# Fitting a helical minibinder to lumazine synthase

How does a small protein grip a surface where oily side chains lie among polar and charged ones? It must cover the hydrophobic patches closely without stranding polar groups away from water. That is the problem posed by this largely helical site on 6,7-dimethyl-8-ribityllumazine synthase from Actinomycetes, an enzyme of riboflavin biosynthesis.

Target sequence: MAGSGIPTLQVEGAGVHVTIVASSWHEKVMGGLIAGAERACAKAGATFRTVRVPGSFELPLACKVACQTADAVVALGVVIRGGTPHFDYVCEGAAQGITQASLQTGKPIGFGVLTCDNEEQALDRAGLEGSREDKGFEAAQAALAMVGTLAELKA

Starting binder, 89 residues: SSSMFDEEDIREAFKFWKGMMKKFLKDNGMDDDLKELYDEMSKLVDDFNIESLEKLFDLVKNIDDEDAKDFKEMFLDMLEFVKENLEKL

Backbone model:
């Protein structure tokens, strides 16, 4: 039988450079996501920079390019449902486009694109004061963990 | 000079978006409505050029369907983003 528990992963980023790519719509939510991602990078000892794009539609292209100069990328965005019935489907495509960019470049891209029913739900996931979740922090932490995992697999 | 995007990055991004757009439109019965847009995206994928990018701008600007308003705005923002980063060449 496998061991009694999953080991706690240590997220170490010393010598790692992260580019955070963040969309511009819903600025309060985006502020929380960015702050969370930057906090996770700082906590891991990684260097980072943040760049903005107009919306989630631009994330795949920008992330692919960011992978050329970063060890990991964090993709941050917000999609609010309702009012655009066909664009929920396009936003699923944005998520798949980010995955494609990661596969094409071999670089990890942390996924922090919120798909929410309304803005209150998005605020609650954005790591703001009183939020229940910190999705920007989680996305950056996943990207940083994958840098180490990919290095082990390539060794 | 250099730019943020090289030509191959742009072609691959549009190739991906074209494929997803084709699937989305076909699944929703809209593929005939946007055929010219799809065809022009194909030209951009095959041979990136500023003229095709500008024609995409014109095609998207001329979408007059109120149900496509959010799609129109999102696609124009993406095209402008690409154009701005090409001008850094």
């Amino acid at each position: 039988m496998a061991g009694s528990g999953i080991p706690t992963l240590q997220v170490e980023g010393a010598g790692v450079h992260v580019t955070i790519v963040a969309s511009s719509w819903h600025e309060k939510v985006m502020g929380g996501l960015i702050a969370g991602a930057e906090r996770a990078c700082a906590k891991a000892g990684a260097t980072f920079r943040t760049v903005r794009v107009p919306g989630s539609f631009e994330l795949p292209l920008a992330c692919k390019v960011a992978c050329q100069t970063a060890d990991a990328v964090v993709a941050l965005g917000v999609v609010i449902r309702g009012g655009t019935p066909h664009f929920d489907y396009v936003c699923e495509g944005a998520a798949q486009g980010i995955t494609q960019a990661s596969l094409q470049t071999g670089k990890p891209i942390g996924f922090g694109v919120l798909t929410c029913d309304n803005e209150e739900q998005a605020l609650d996931r954005a790591g703001l004061e009183g939020s229940r979740e910190d999705k920007g922090f989680e996305a950056a932490q996943a990207a940083l963990a994958m840098v180490g995992t990919l290095a082990e697999l390539k060794a | 000079s250099s730019s943020m995007f090289d030509e191959e990055d742009i072609r691959e991004a549009f190739k991906f978006w074209k494929g997803m757009m084709k699937k989305f439109l076909k699944d929703n019965g809209m593929d005939d409505d946007l055929k010219e847009l799809y065809d022009e995206m194909s030209k951009l994928v095959d041979d990136f050029n500023i003229e095709s990018l500008e024609k995409l701008f014109d095609l998207v600007k001329n979408i007059d369907d109120e149900d496509a308003k959010d799609f129109k705005e999102m696609f124009l923002d993406m095209l402008e983003f690409v154009k701005e980063n090409l001008e850094k060449l």

All structures here are computed, and every verdict on binding comes from a calculated interface score, not an experiment. Each step makes one or more replacements in the binder and is compared with the best design so far. At the outset that is the starting design, which the model cannot place on the target with confidence.

## The binder's helices 1 and 4

What does E12→L + F24→V + F71→M do, with the first two replacements in helix 1, the third in helix 4, and no known contacts for any of the old residues?

It gives a poorer predicted binder, still without a reliable placement. A charge and two aromatic rings go at once, and there are no contacts to show which loss matters.

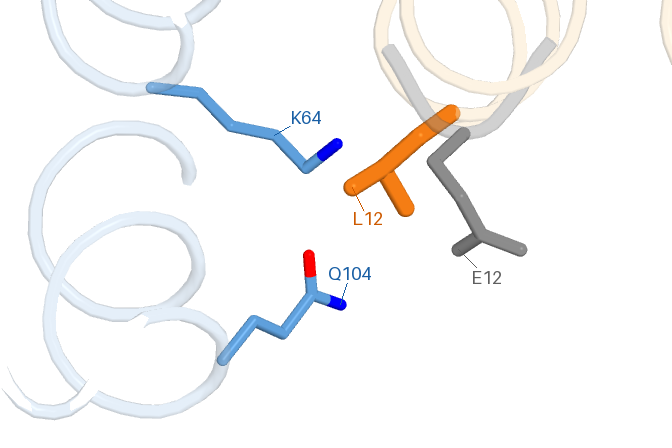
E12→L is shown near target K64 and Q104, with the old side chain gray, the new one orange and target residues blue, as in all the close-ups. The close-ups each come from a single predicted structure, whose polar contacts are dashed; the text goes by what most predictions agree on, which may be fewer bonds.

What about M20→S alone, at a helix 1 methionine that likewise has no established partner?

Predicted binding is weaker, and the docking remains uncertain. Serine offers less hydrophobic surface than methionine and is less at home in a helix, either of which could contribute.

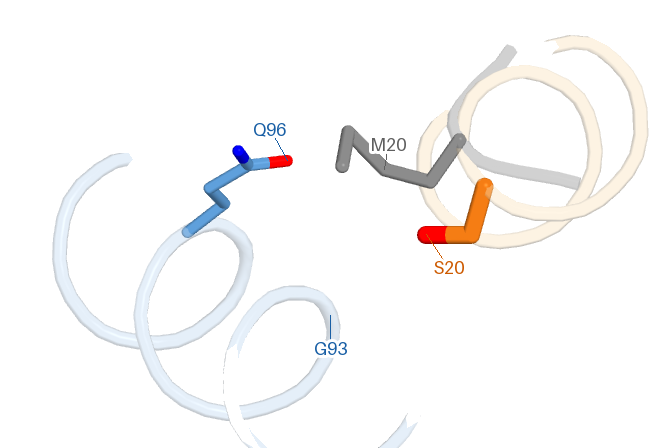
M20→S is shown with target G93 and Q96.

How does the starting design respond to F75→Y + M78→I + F81→L, all in helix 4 and all without defined contacts?

The variant is inferior by the score, and no dependable complex emerges. The replacements are chemically conservative, but they alter polarity, branching and size together, so the cause stays open.

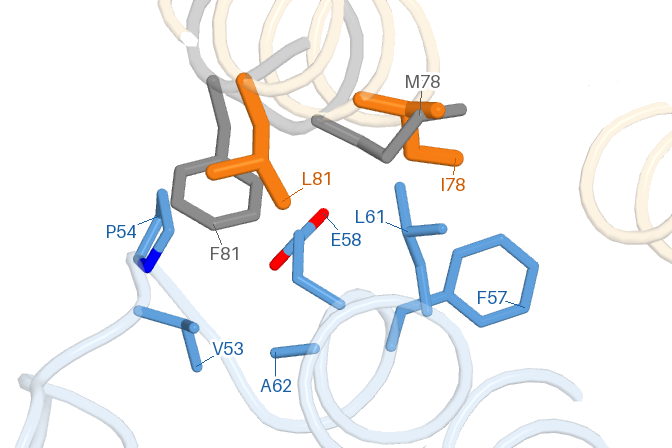
M78→I and F81→L are shown with target V53, P54, F57, E58, L61 and A62.

## The N-terminal loop and its neighboring helix

What comes of F5→Y + M20→V + D77→A, which changes so far unplaced residues in the N-terminal loop, helix 1 and helix 4?

Predicted affinity increases, and all three replacements are carried forward in the new best design so far. The binder now has a credible position: Y5 lies against target L61, A62 and V65, V20 rests on target Y89, and A77 grazes target F57. Each puts nonpolar surface against a hydrophobic partner, and losing the aspartate may spare a charge from partial burial. No one replacement can be given the credit.

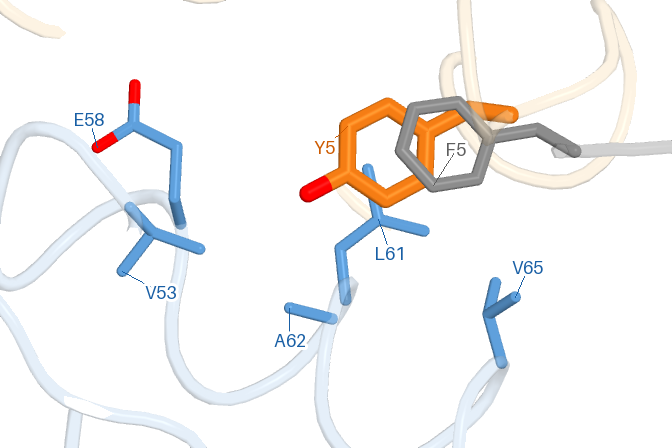
F5→Y is shown with target V53, E58, L61, A62 and V65.

And Y5→F + D9→L + A77→E, where Y5 covers target L61, A62 and V65, D9 in helix 1 leans on L61, and A77 brushes F57?

Predicted binding is far weaker, and the model no longer settles on an arrangement. Position 77 is acidic again, as in the starting design, which may be unfavorable beside the target's F57 ring. The missing tyrosine hydroxyl or the leucine at 9 could equally be responsible.

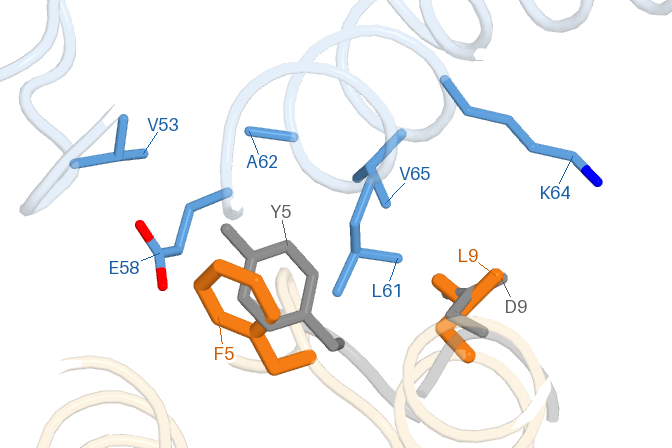
Y5→F and D9→L are shown with target V53, E58, L61, A62, K64 and V65.

What happens along helix 1 with E12→R + F16→L + D27→V? E12 forms a salt bridge with target K64, F16 lies over target G93, Q96 and G97, and D27 both touches and hydrogen-bonds to target Y89.

This is a much poorer predicted binder, with no trustworthy placement. Arginine would bring a positive charge toward a lysine, leucine lacks the flat ring, and valine's side chain cannot hydrogen-bond. These possible costs cannot be separated here.

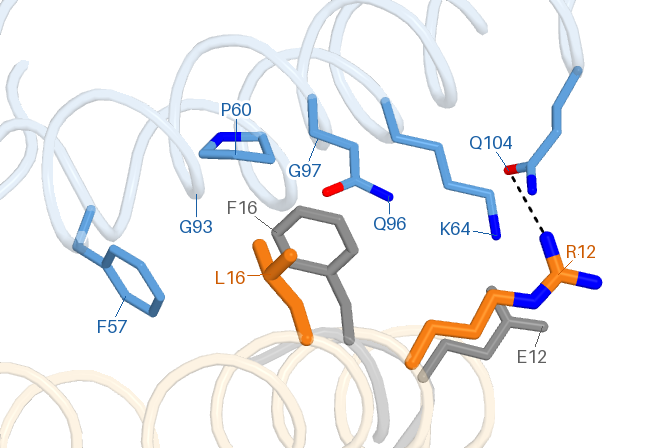
F16→L and E12→R are shown with target F57, P60, K64, G93, Q96, G97 and Q104.

## Helix 4 and the middle of helix 1

What is the effect of D70→F, at a helix 4 aspartate that rests against target T84 and P85?

Predicted affinity is essentially unchanged, and the replacement is not kept. F70 only skims target V79, while binder N28 gains a hydrogen bond to target Y89 and binder M74 meets target S56. The new ring apparently finds little to bury itself against.

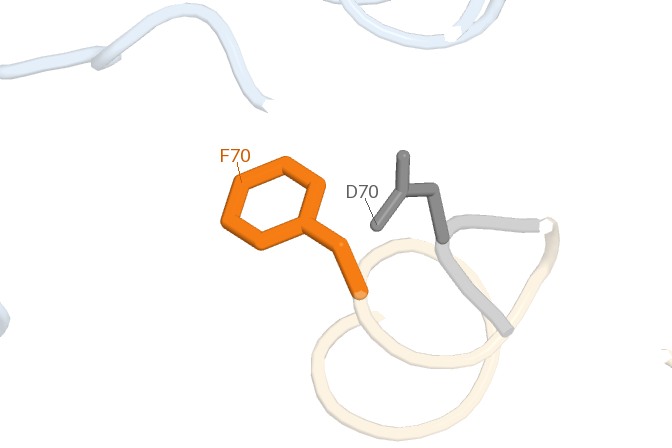
D70→F is shown with the old binder laid onto the new pose and no target residue close enough to be drawn.

How does W17→R fare? This helix 1 tryptophan sits against target F57, P60, G93 and A94, and hydrogen-bonds to the backbone of F57.

Predicted affinity decreases sharply, and the docking becomes uncertain. As the sole replacement, it shows how much depends on this position. Arginine can donate hydrogen bonds, but it probably cannot reproduce the indole's broad, rigid surface, and it brings a charge into nonpolar surroundings.

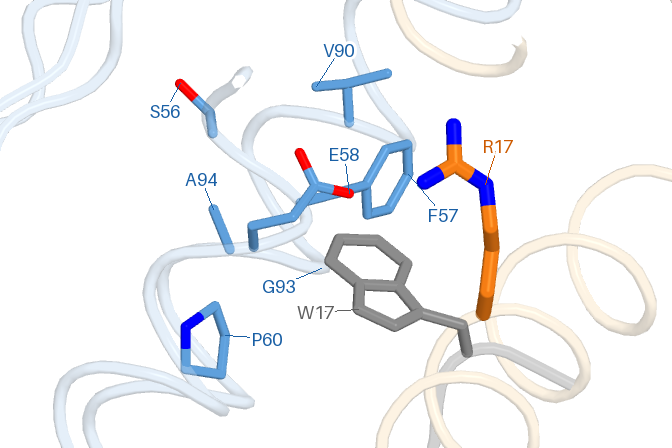
W17→R is shown with target S56, F57, E58, P60, V90, G93 and A94.

What follows from F16→S, next door, where the ring spans target G93, Q96 and G97?

By the score the variant is far inferior, and the model cannot place it reliably. Glycines have no side chain, so they leave a shallow, open patch on the target helix that a large flat group can cover. Serine is probably too small and polar to do so.

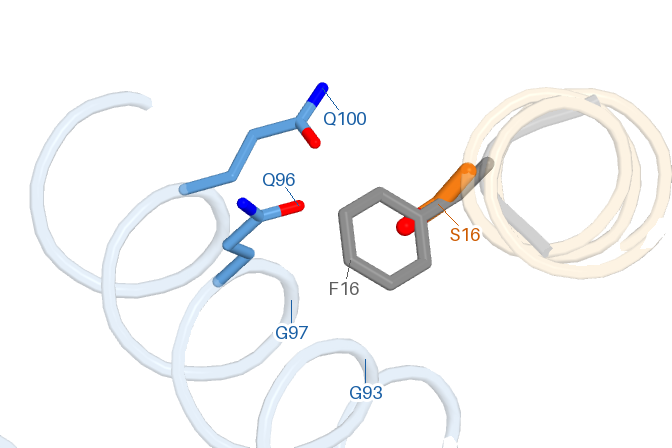
F16→S is shown with target G93, Q96, G97 and Q100.

What does D9→P + F16→L + F81→M bring? Beforehand, D9 touches target L61, F16 covers the patch around G93, Q96 and G97, and F81 in helix 4 lies on target F57 and E58.

Predicted binding is weaker, though the complex stays well defined. On the target, P9 now meets K64 and V65, L16 meets P60, Q96 and G97, and M81 meets E58 and L61. Binder K23 gains a salt bridge with target E92, but Y5 loses its hold on L61, A62 and V65. Proline may redirect the start of helix 1 and pull that loop away, although the loss of either ring could also count. Leucine at 16 is at least compatible with docking, so it may not by itself explain the large drop with E12→R + F16→L + D27→V.

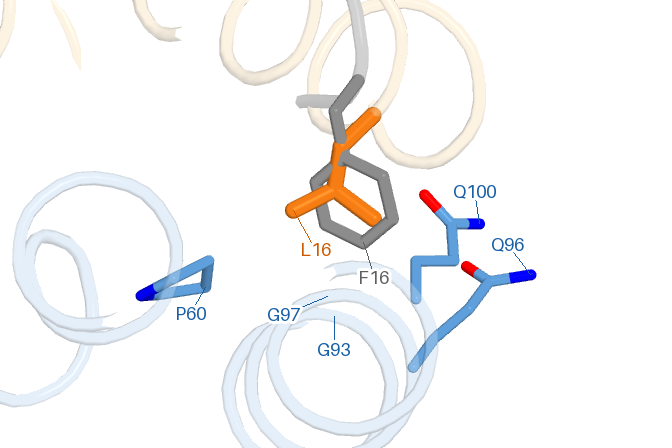
F16→L is shown with target P60, G93, Q96, G97 and Q100.

And F81→W alone, again at the ring that contacts target F57 and E58?

Predicted binding is about as strong as before, so F81 stays. W81 reaches target P54, E58 and L61, and binder M4 picks up target V65. The larger ring seems to exchange one set of neighbors for another without net benefit.

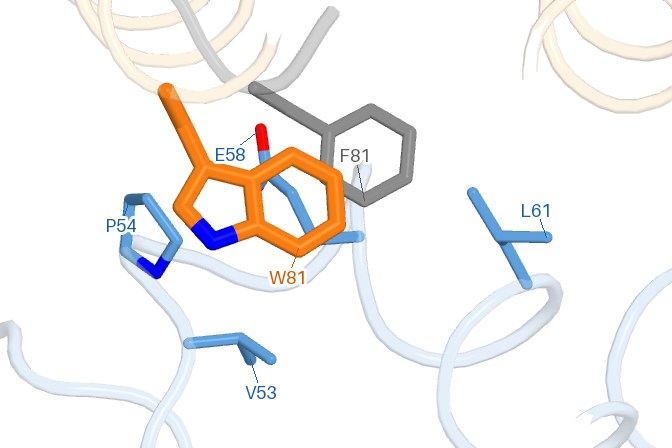
F81→W is shown with target V53, P54, E58 and L61, the old binder being laid onto the new pose.

## Around the target's Y89 and F57

What is the result of K23→M + F24→L + D70→G, given that K23 touches target Y89, F24 touches H86 and Y89, and D70 touches T84 and P85?

The design is a poorer predicted binder. L24 keeps the same partners, but neither M23 nor G70 holds a lasting contact, and binder M4 reaching target V65 does not make up the difference. Thinner coverage of this end of the site is one plausible cause, and glycine may also loosen helix 4.

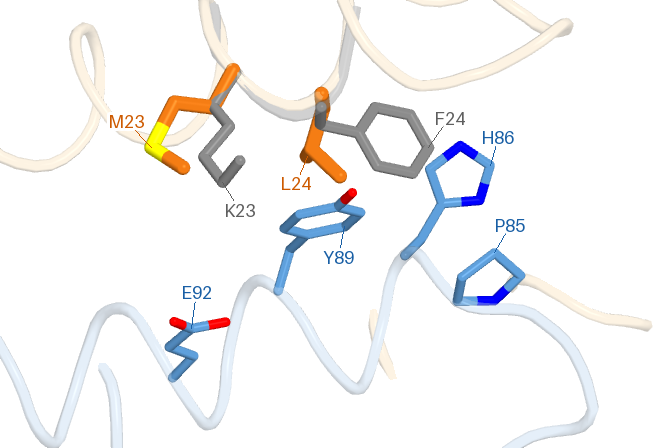
F24→L and K23→M are shown with target P85, H86, Y89 and E92.

What about Y5→M + W17→I + F24→I? These binder aromatics contact, in turn, the target's L61, A62 and V65 patch, the surface between F57 and G93, and H86 and Y89.

Predicted affinity decreases steeply, and no convincing complex remains. All the new side chains are hydrophobic, which suggests that hydrophobicity is not enough without the right shape. Losing W17 and its hydrogen bond is a likely contributor, though this step does not isolate it.

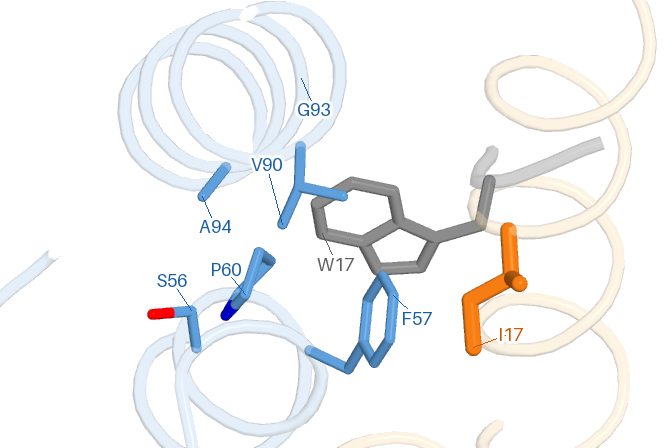
W17→I is shown with target S56, F57, P60, V90, G93 and A94.

How does W17→Y compare, putting a different aromatic in place of the one that touches target F57, P60, G93 and A94 and bonds to the F57 backbone?

Predicted binding is much weaker, and the binder's position is again unresolved. Tyrosine has both a ring and a hydrogen-bond donor, but the ring is smaller and the donor sits elsewhere. The site appears to need the indole's particular geometry.

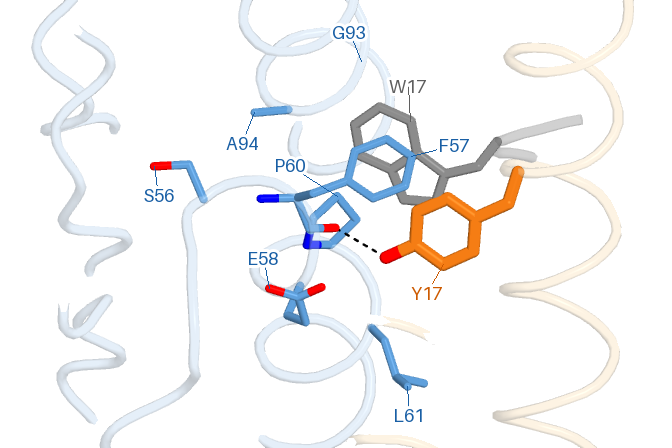
W17→Y is shown with target S56, F57, E58, P60, L61, G93 and A94.

## The binder's N-terminal region and helix 3

What does M4→E + E12→V + V20→I do, when M4 in the loop touches target V51, E12 pairs with target K64, and V20 rests on target Y89?

The variant is inferior by the score. E4 just brushes target V65, V12 makes only glancing contact with K64 and Q104, and I20 touches Y89 and G93. Binder D9 leaves target L61 to form a salt bridge with K64, binder K23 pairs with target E92, and binder M78 gains a backbone hydrogen bond with target E58. These polar gains may be worth less than the nonpolar packing lost near the N-terminus, since exposed salt bridges compete with water, but the replacements are not tested separately.

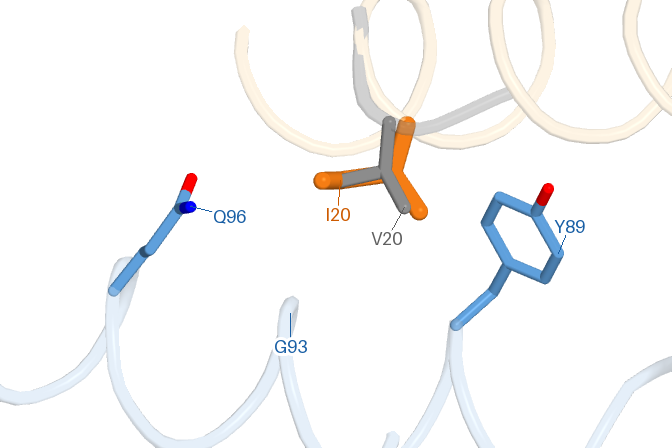
V20→I is shown with target Y89, G93 and Q96.

What comes of D9→P + W17→M + V20→F, with D9 on target L61, W17 between F57 and G93, and V20 on Y89?

It yields a far poorer predicted binder that cannot be docked with confidence. Proline at 9 has already appeared in a defined complex, so suspicion falls more on the other replacements. Methionine cannot supply the indole's hydrogen bond, and phenylalanine at 20 may crowd target Y89.

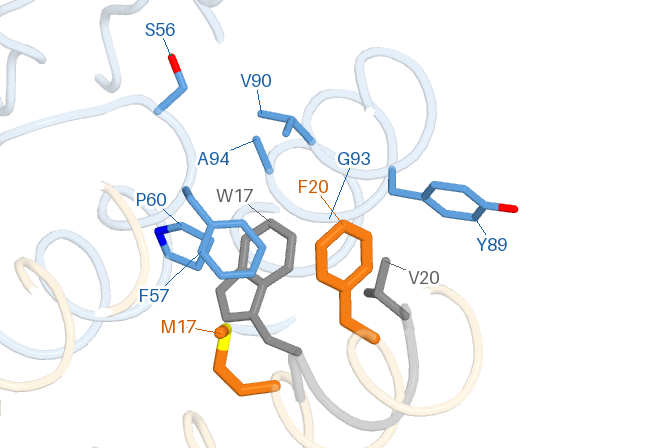
W17→M and V20→F are shown with target S56, F57, P60, Y89, V90, G93 and A94.

What happens with S52→N, at a helix 3 serine that has no persistent contact with the target?

Predicted affinity increases greatly, and the replacement is kept. N52 makes no persistent contact either, but the interface shifts. Binder F16 extends to target Q100, and W17 gains both packing and a backbone hydrogen bond with target Y89. Meanwhile the salt bridge from E12 to target K64 disappears, as do the contacts of K23 with target Y89 and F24 with target H86. An indirect change in how helix 1 is seated is plausible, but the contacts do not explain how asparagine causes it.

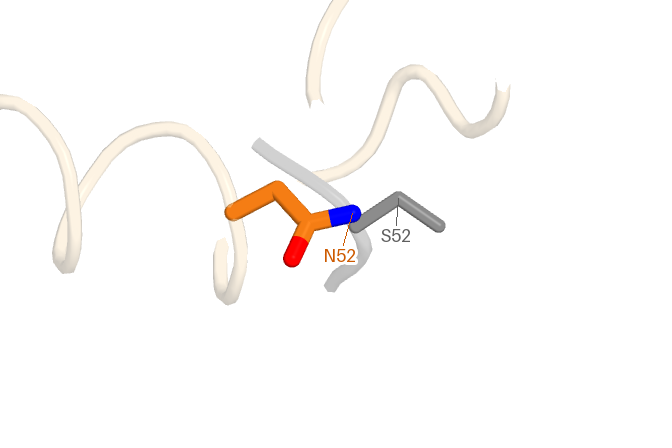
S52→N is shown with no target residue close enough to be drawn.

## The interface as a whole

The best design overall carries F5→Y + M20→V + D77→A + S52→N. It is a far better predicted binder than the start, and its interface is modelled with confidence.

Its sequence: SSSMYDEEDIREAFKFWKGVMKKFLKDNGMDDDLKELYDEMSKLVDDFNIENLEKLFDLVKNIDDEDAKDFKEMFLAMLEFVKENLEKL

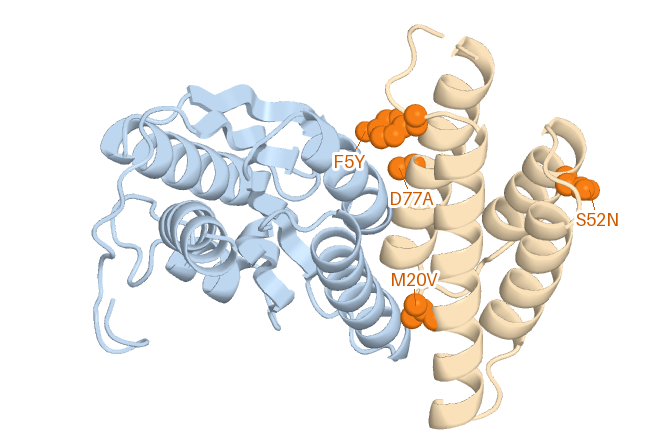
The whole final complex is shown with the target pale blue, the binder pale orange and the side chains that differ from the start as orange spheres.

What does this target want from a binder? Above all, the predictions favor two aromatics on helix 1. One is a tryptophan at 17, set among target F57, P60, Y89, V90, G93 and A94 and hydrogen-bonded to the F57 backbone. The other is a broad hydrophobic side chain at 16, best phenylalanine among those tried, over target G93, Q96, G97 and Q100.

Around them, the favored design is mostly nonpolar, though these positions are less well isolated. A compact V20 joins M21 and F24 on target Y89, while M4, Y5, D9 and A13 cover the L61 to V65 stretch. From helix 4, F71, M74, F75 and M78 surround target F57, and F81 meets P54 and E58. Binder L34 and E73 reach target H86 and W25 at the margins. Asparagine is preferred to serine at 52, despite making no steady contact.

The predictions argue against replacing W17, even with tyrosine, and against a small polar residue at 16. More tentatively, they disfavor an acid at 77 and proline at 9. Larger rings at 70 or 81 bring no computed gain, and new salt bridges do not rescue the variants that give up packing elsewhere.